The binder in this series, a nanobody, covered a mixed surface on a bacterial toxin, whose sequence here may represent a single domain. One part of that surface was helical, with aromatic and aliphatic side chains set among acidic ones. The other consisted of strand and loop residues, mostly near the toxin's N terminus.

Target sequence: MAGYRLTIRAEADVEAIYEYSILNFGLERASTYFDSLFDRFALLARYPGLGHDYGDITPGLRRFEQARHSIYYSRLDDGDVQILRILGQWQDPLRHL

Starting nanobody sequence: ELQLVESGGGLVQAGGSLTVSCAASGFFFRINAMGWSRQAPGKERELVAAITRSGSIDYADTVKGRFTISRDNAKNTLYLQMNSLKPEDTAMYYCAKSIKMDRFEADYWGQGTQVTVSG

All structures and binding effects described here were computed, and none was measured. Residues are numbered sequentially along each chain rather than by an antibody convention. Every mutation was in the binder, and each variant was compared with the reference, the best design up to that point.

## Variant 1: I31L

Binder residue I31, in the CDR1 loop, rested against target E11, F34 and F38. Changing it to leucine was predicted to be deleterious, and the variant could not be placed reliably on the toxin. Since the two side chains are isomers, the site probably depended on shape as well as hydrophobicity.

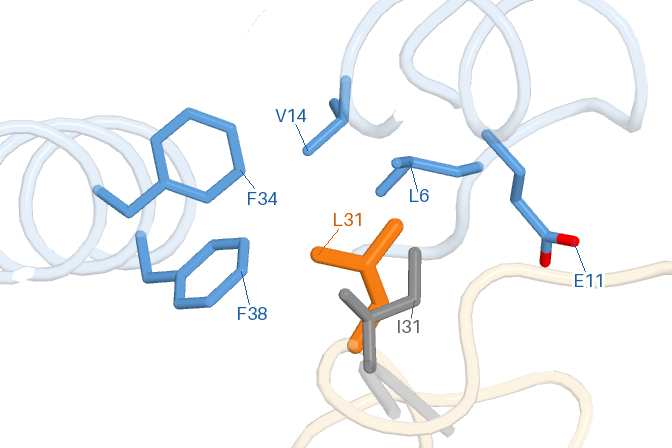
I31L is shown with the old side chain in gray, the new one in orange, and target L6, E11, V14, F34 and F38 in blue. In every panel, a dashed line is a polar contact in that particular model; the text goes by what most predictions agree on, which may be fewer bonds.

## Variant 2: M101V

In CDR3, valine replaced M101, which touched target Y4, L6 and E11. The mutation was predicted to be roughly neutral and was not retained. V101 kept the Y4 contact and traded the others for target F38, an exchange that apparently balanced out.

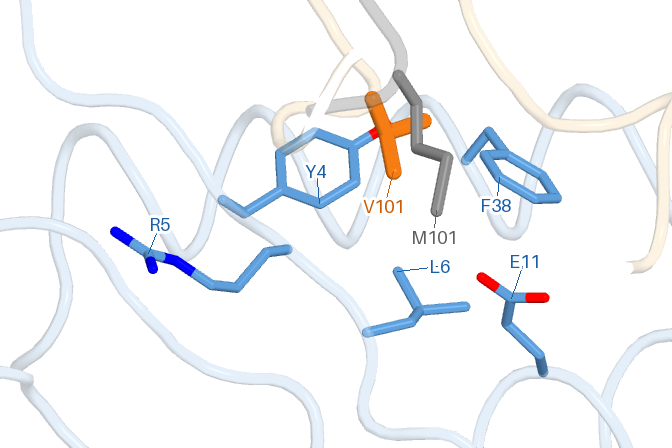
M101V is shown with target Y4, R5, L6, E11 and F38.

## Variant 3: F28Y

This mutation added a hydroxyl to F28, a CDR1 ring lying against target V14, E15, Y18 and F34. Predicted affinity decreased, and no dependable binding pose emerged. A hydroxyl is costly to bury without a hydrogen-bond partner, which may have made tyrosine a poor fit where the phenylalanine sat.

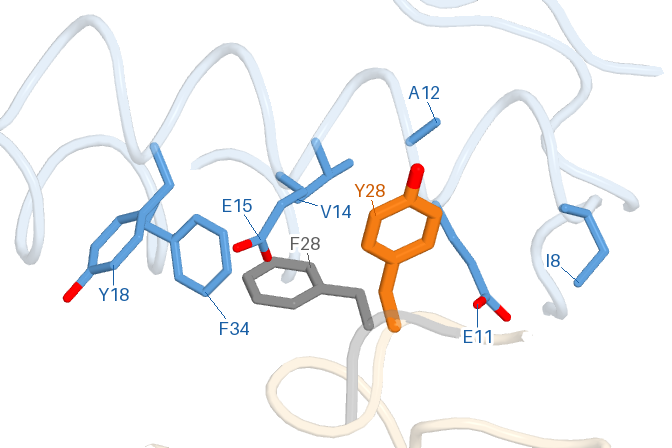
F28Y appears among target residues including V14, E15, Y18 and F34.

## Variant 4: I31F/I99D/R103D

Phenylalanine replaced I31 beside target E11, F34 and F38. Aspartates replaced I99, which leaned on target R5, and R103, which hydrogen-bonded to the backbone of target M1. The modelled interface deteriorated, leaving the binder's position uncertain. Crowding in CDR1 or the added negative charge in CDR3 could have contributed, but their effects could not be separated.

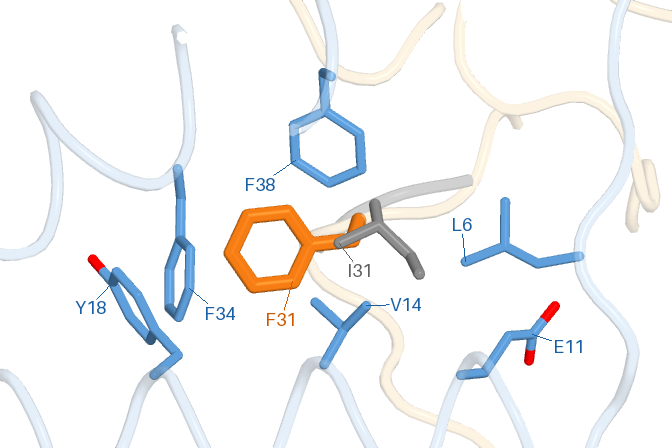
The I31F mutation is drawn with target L6, E11, V14, Y18, F34 and F38.

## Variant 5: K97G

K97, at the base of CDR3, formed a salt bridge with target E11. Replacing it with glycine gave a predicted loss, with no trustworthy model of the complex. Glycine removed the charge and may also have loosened the loop.

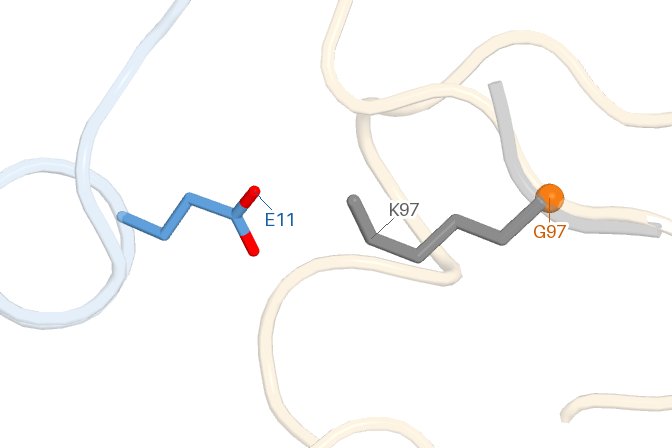
K97G, laid onto the earlier design's pose, is shown near target E11.

## Variant 6: F28Y/R53I/M101L

All three binding loops changed here. F28 had touched target V14, E15, Y18 and F34; R53, in CDR2, had formed a salt bridge with target D35 and lain against F38; and M101 had met target Y4, L6 and E11. Predicted affinity was essentially unchanged, so the starting design remained the reference.

The binder, however, adopted a different pose. Y28 contacted target Y18, S31, F34, D35 and F38, and hydrogen-bonded to both the backbone and side chain of D35. I53 touched target F38, while L101 met target E11 and V14. Finding a partner for the hydroxyl may explain why this combination fared better than F28Y alone.

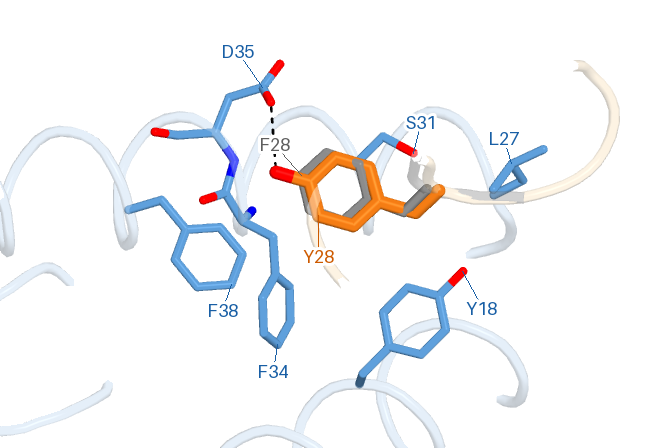
F28Y is shown near target Y18, S31, F34, D35 and F38, with the old binder laid onto the new pose.

## Variant 7: K97L

Leucine took the place of the lysine paired with target E11. This mutation was expected to hurt, and its contacts could not be assigned with confidence. Leucine preserved hydrocarbon bulk that glycine lacked, so the missing charge was a plausible common cause.

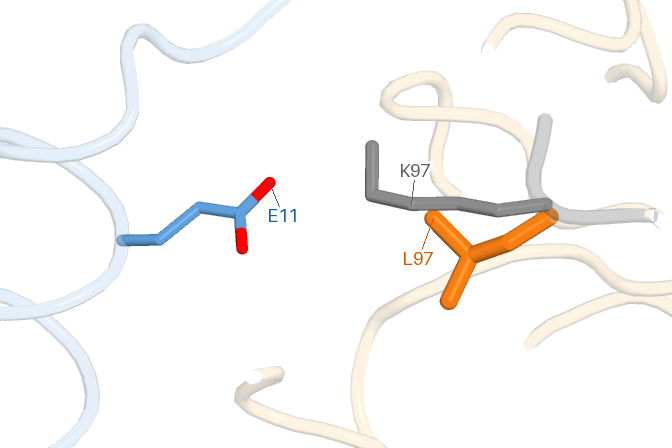
Target E11 is drawn beside K97L, with the variant laid onto the earlier design's pose.

## Variant 8: R53V

Binder R53, which engaged target D35 and F38, was shortened to valine. The modelled interface deteriorated, and no clear binding arrangement was found. Arginine can lay its long side chain against a ring while pairing with a carboxylate, and valine probably lacked both the reach and the charge for this role.

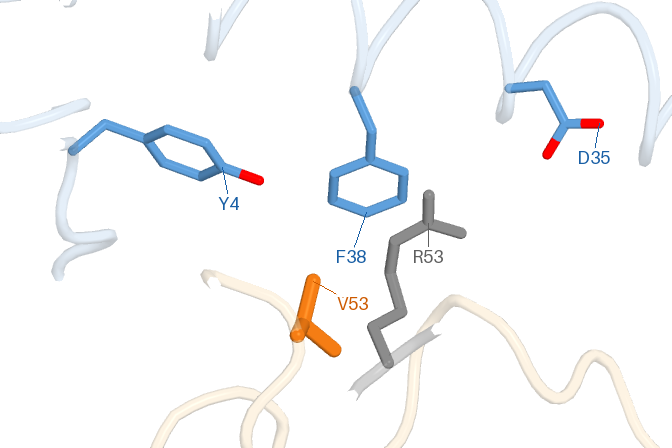
R53V is shown with target Y4, D35 and F38.

## Variant 9: F27R

F27, in CDR1, only grazed target E11. With arginine in its place, predicted affinity decreased and the pose became uncertain. So marginal a contact did not explain the result, but a positive charge near an acidic surface was evidently no guarantee of a predicted gain.

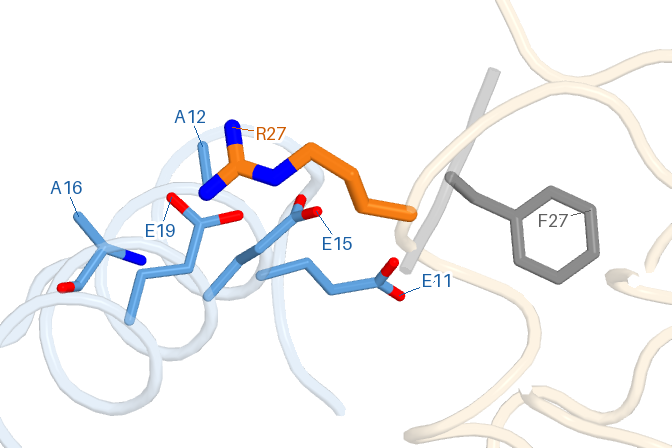
F27R, laid onto the earlier design's pose, appears with target E11, A12, E15, A16 and E19.

## Variant 10: F27V/I31N/M101I

These mutations altered F27 at the fringe of target E11, I31 against target E11, F34 and F38, and M101 against target Y4, L6 and E11. Together they were predicted to be deleterious, and no reliable complex resulted. Placing polar asparagine against the target's phenylalanines was one possible cause, although no variant isolated it.

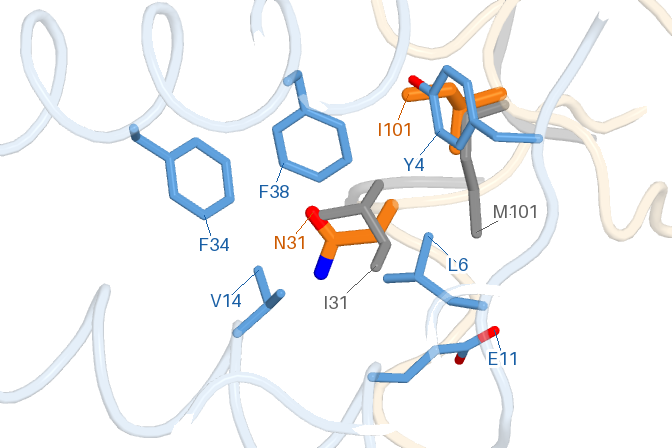
I31N and M101I, laid onto the earlier design's pose, are shown with target Y4, L6, E11, V14, F34 and F38.

## Variant 11: K97Y

Tyrosine was substituted for K97, the salt-bridge partner of target E11. The result was a predicted loss, with the binder's placement unresolved. Small, aliphatic and aromatic replacements had now all fared worse than lysine, suggesting that its charge mattered in the starting design.

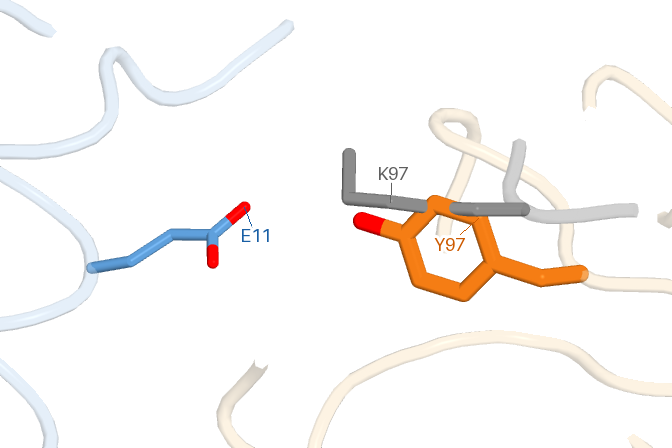
K97Y is drawn with target E11.

## Variant 12: R53E

This mutation reversed the charge of R53, which paired with target D35 and rested on F38. It was expected to hurt binding. Although no convincing pose was available to inspect, glutamate would probably have been repelled by the aspartate that attracted arginine.

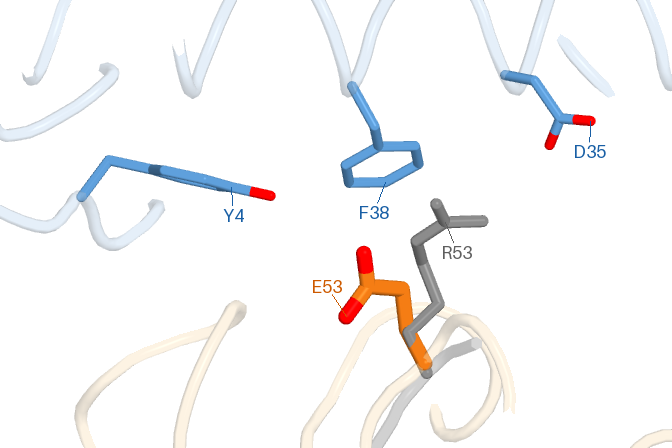
R53E appears beside target Y4, D35 and F38.

## Variant 13: M101P

Proline replaced the flexible methionine that contacted target Y4, L6 and E11. The modelled interface improved, and this variant became the reference. P101 retained target Y4 and L6, gave up E11 and added F38. Valine had also reached F38, but without keeping L6. The compact proline ring may have fitted this hydrophobic junction of strand and helix better, and its restricted backbone may have steadied CDR3.

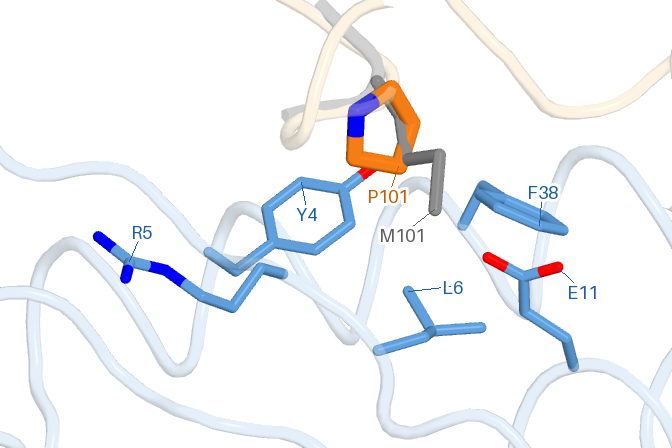
M101P is shown among target Y4, R5, L6, E11 and F38.

## Variant 14: R53I

With P101 in place, isoleucine replaced the arginine that contacted target D35 and F38. Predicted affinity decreased sharply, and the binder had no well-defined position. Loss of the salt bridge was the likely reason. The same mutation had been tolerated in variant 6, but alongside other changes and in a different pose.

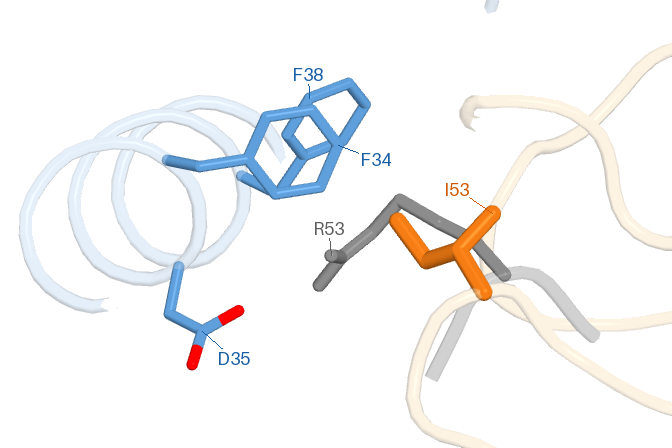
R53I is drawn with target F34, D35 and F38.

## Variant 15: I99D

Binder I99, which lay against target R5, was changed to aspartate. The mutation was predicted to be deleterious. D99 only brushed target R5 and L6, and formed no salt bridge despite the opposite charge nearby. Isoleucine had probably used the hydrocarbon portion of the arginine as a packing surface, which a short carboxylate would cover poorly.

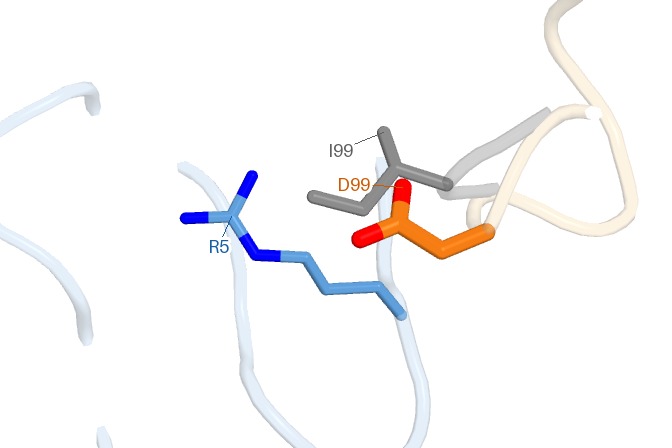
I99D is shown next to target R5.

## Variant 16: F27L

Leucine replaced F27, whose only contact was a glancing one with target E11. Predicted affinity increased, making F27L/M101P the reference. L27 made no persistent contact with the toxin, so direct interactions did not account for the result. An effect on the conformation of CDR1 was possible.

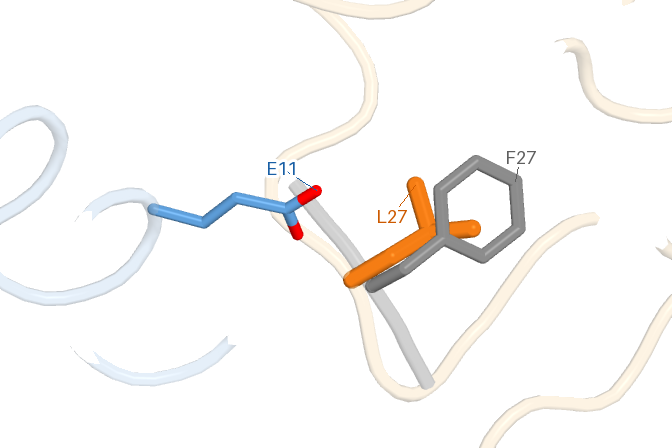
F27L appears with target E11.

## Variant 17: N32Y

N32, a CDR1 residue with no stable target contact, was enlarged to tyrosine. The modelled interface deteriorated markedly, and the reference stood. Y32 formed a hydrogen bond with target E15, while binder D102 lost its hydrogen bond to target Y4. Accommodating the ring in this arrangement may have disturbed the fit of CDR3, outweighing the local bond.

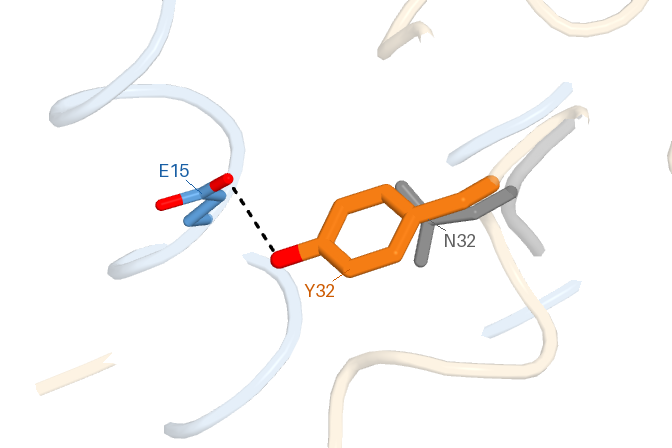
N32Y is shown with target E15, the old binder having been laid onto the new pose.

## Variant 18: L27F/N32Y/K100Y

This variant restored F27 and put tyrosines at positions 32 and 100. Neither L27 nor N32 had touched the toxin consistently, whereas K100, in CDR3, had formed a salt bridge with target D80. The combination was predicted to be beneficial and became the reference.

Y100 lay across target G3, Y4, R5 and D80 and hydrogen-bonded to D80, replacing a charge pair with broader packing. Y32 now touched and hydrogen-bonded to target E11 instead of E15, and F27 again grazed E11. Binder F28 gained packing and a backbone hydrogen bond with that same glutamate, while binder R30 and I31 lost contact with target F34 and E11, respectively.

The effect of N32Y thus appeared to depend on its context. Y100 might have secured CDR3, or F27 might have helped to orient CDR1, but no single mutation could be credited.

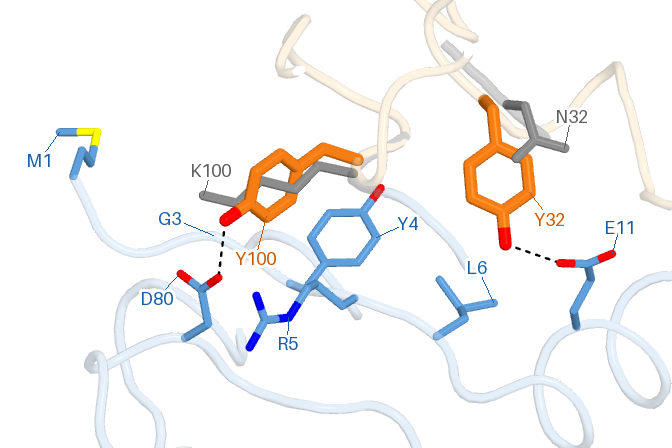
K100Y and N32Y are drawn with target M1, G3, Y4, R5, L6, E11 and D80.

## Variant 19: F28Y

Tyrosine again replaced F28, which now touched target E11, V14, E15, Y18 and F34 and bonded to E11 through its own backbone. A large predicted loss followed, and the mutation was not kept. Y28 retained only its packing against target E11 and E15, although binder I31 gained a contact with target V14. Consistent with variant 3, the hydroxyl probably kept the ring from settling into the hydrophobic patch.

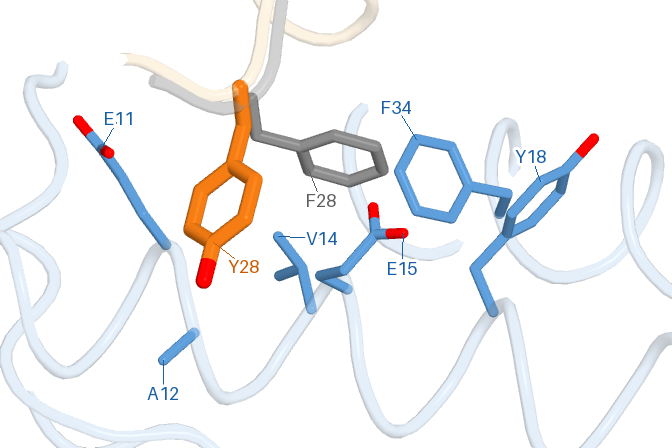
F28Y is shown with target E11, A12, V14, E15, Y18 and F34.

## The final design and the target's preferences

The best design overall was variant 18, which differed from the start by N32Y/K100Y/M101P, since F27L had been reversed. Its interface was modelled with confidence and represented a large predicted gain over the starting nanobody.

Final nanobody sequence: ELQLVESGGGLVQAGGSLTVSCAASGFFFRIYAMGWSRQAPGKERELVAAITRSGSIDYADTVKGRFTISRDNAKNTLYLQMNSLKPEDTAMYYCAKSIYPDRFEADYWGQGTQVTVSG

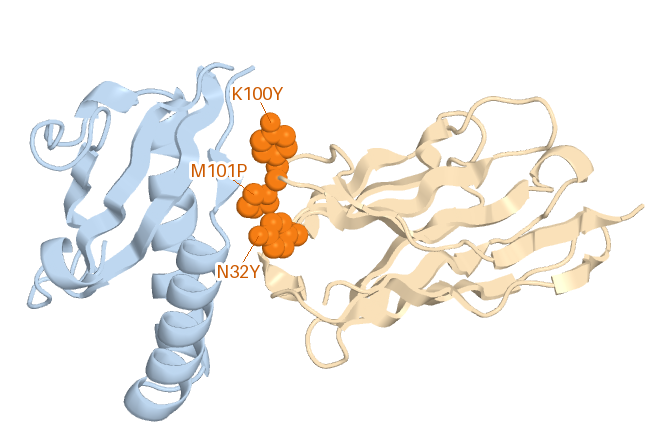
The whole final complex is shown with the target in pale blue, the binder in pale orange, and side chains that differ from the start as orange spheres.

On the helical surface, the predictions favored closely fitted hydrophobic side chains: phenylalanine at binder position 28 against target V14, Y18 and F34, and isoleucine at 31 against target F34 and F38. Polar contacts surrounded them, with binder R53 paired to target D35, R30 bonded to target Y18, and Y32 and the backbone of F28 bonded to target E11. Tyrosine at 32 was favored only in the company of binder F27 and Y100. Lysine was preferred at 97 in the starting design, although its salt bridge was not among the final contacts.

On the strand and loop surface, the favored CDR3 presented isoleucine at 99 to target R5, tyrosine at 100 to target G3, Y4, R5 and D80, and a compact proline at 101 to target Y4 and F38. Binder D102 and R103 added hydrogen bonds to target Y4 and the backbone of M1, respectively.

For this pose, the predictions argued against a hydroxyl at binder position 28, altered branching at 31, removal of the positive charge at 53 or 97, and charges placed at 27 or 99 merely because an opposite charge lay nearby.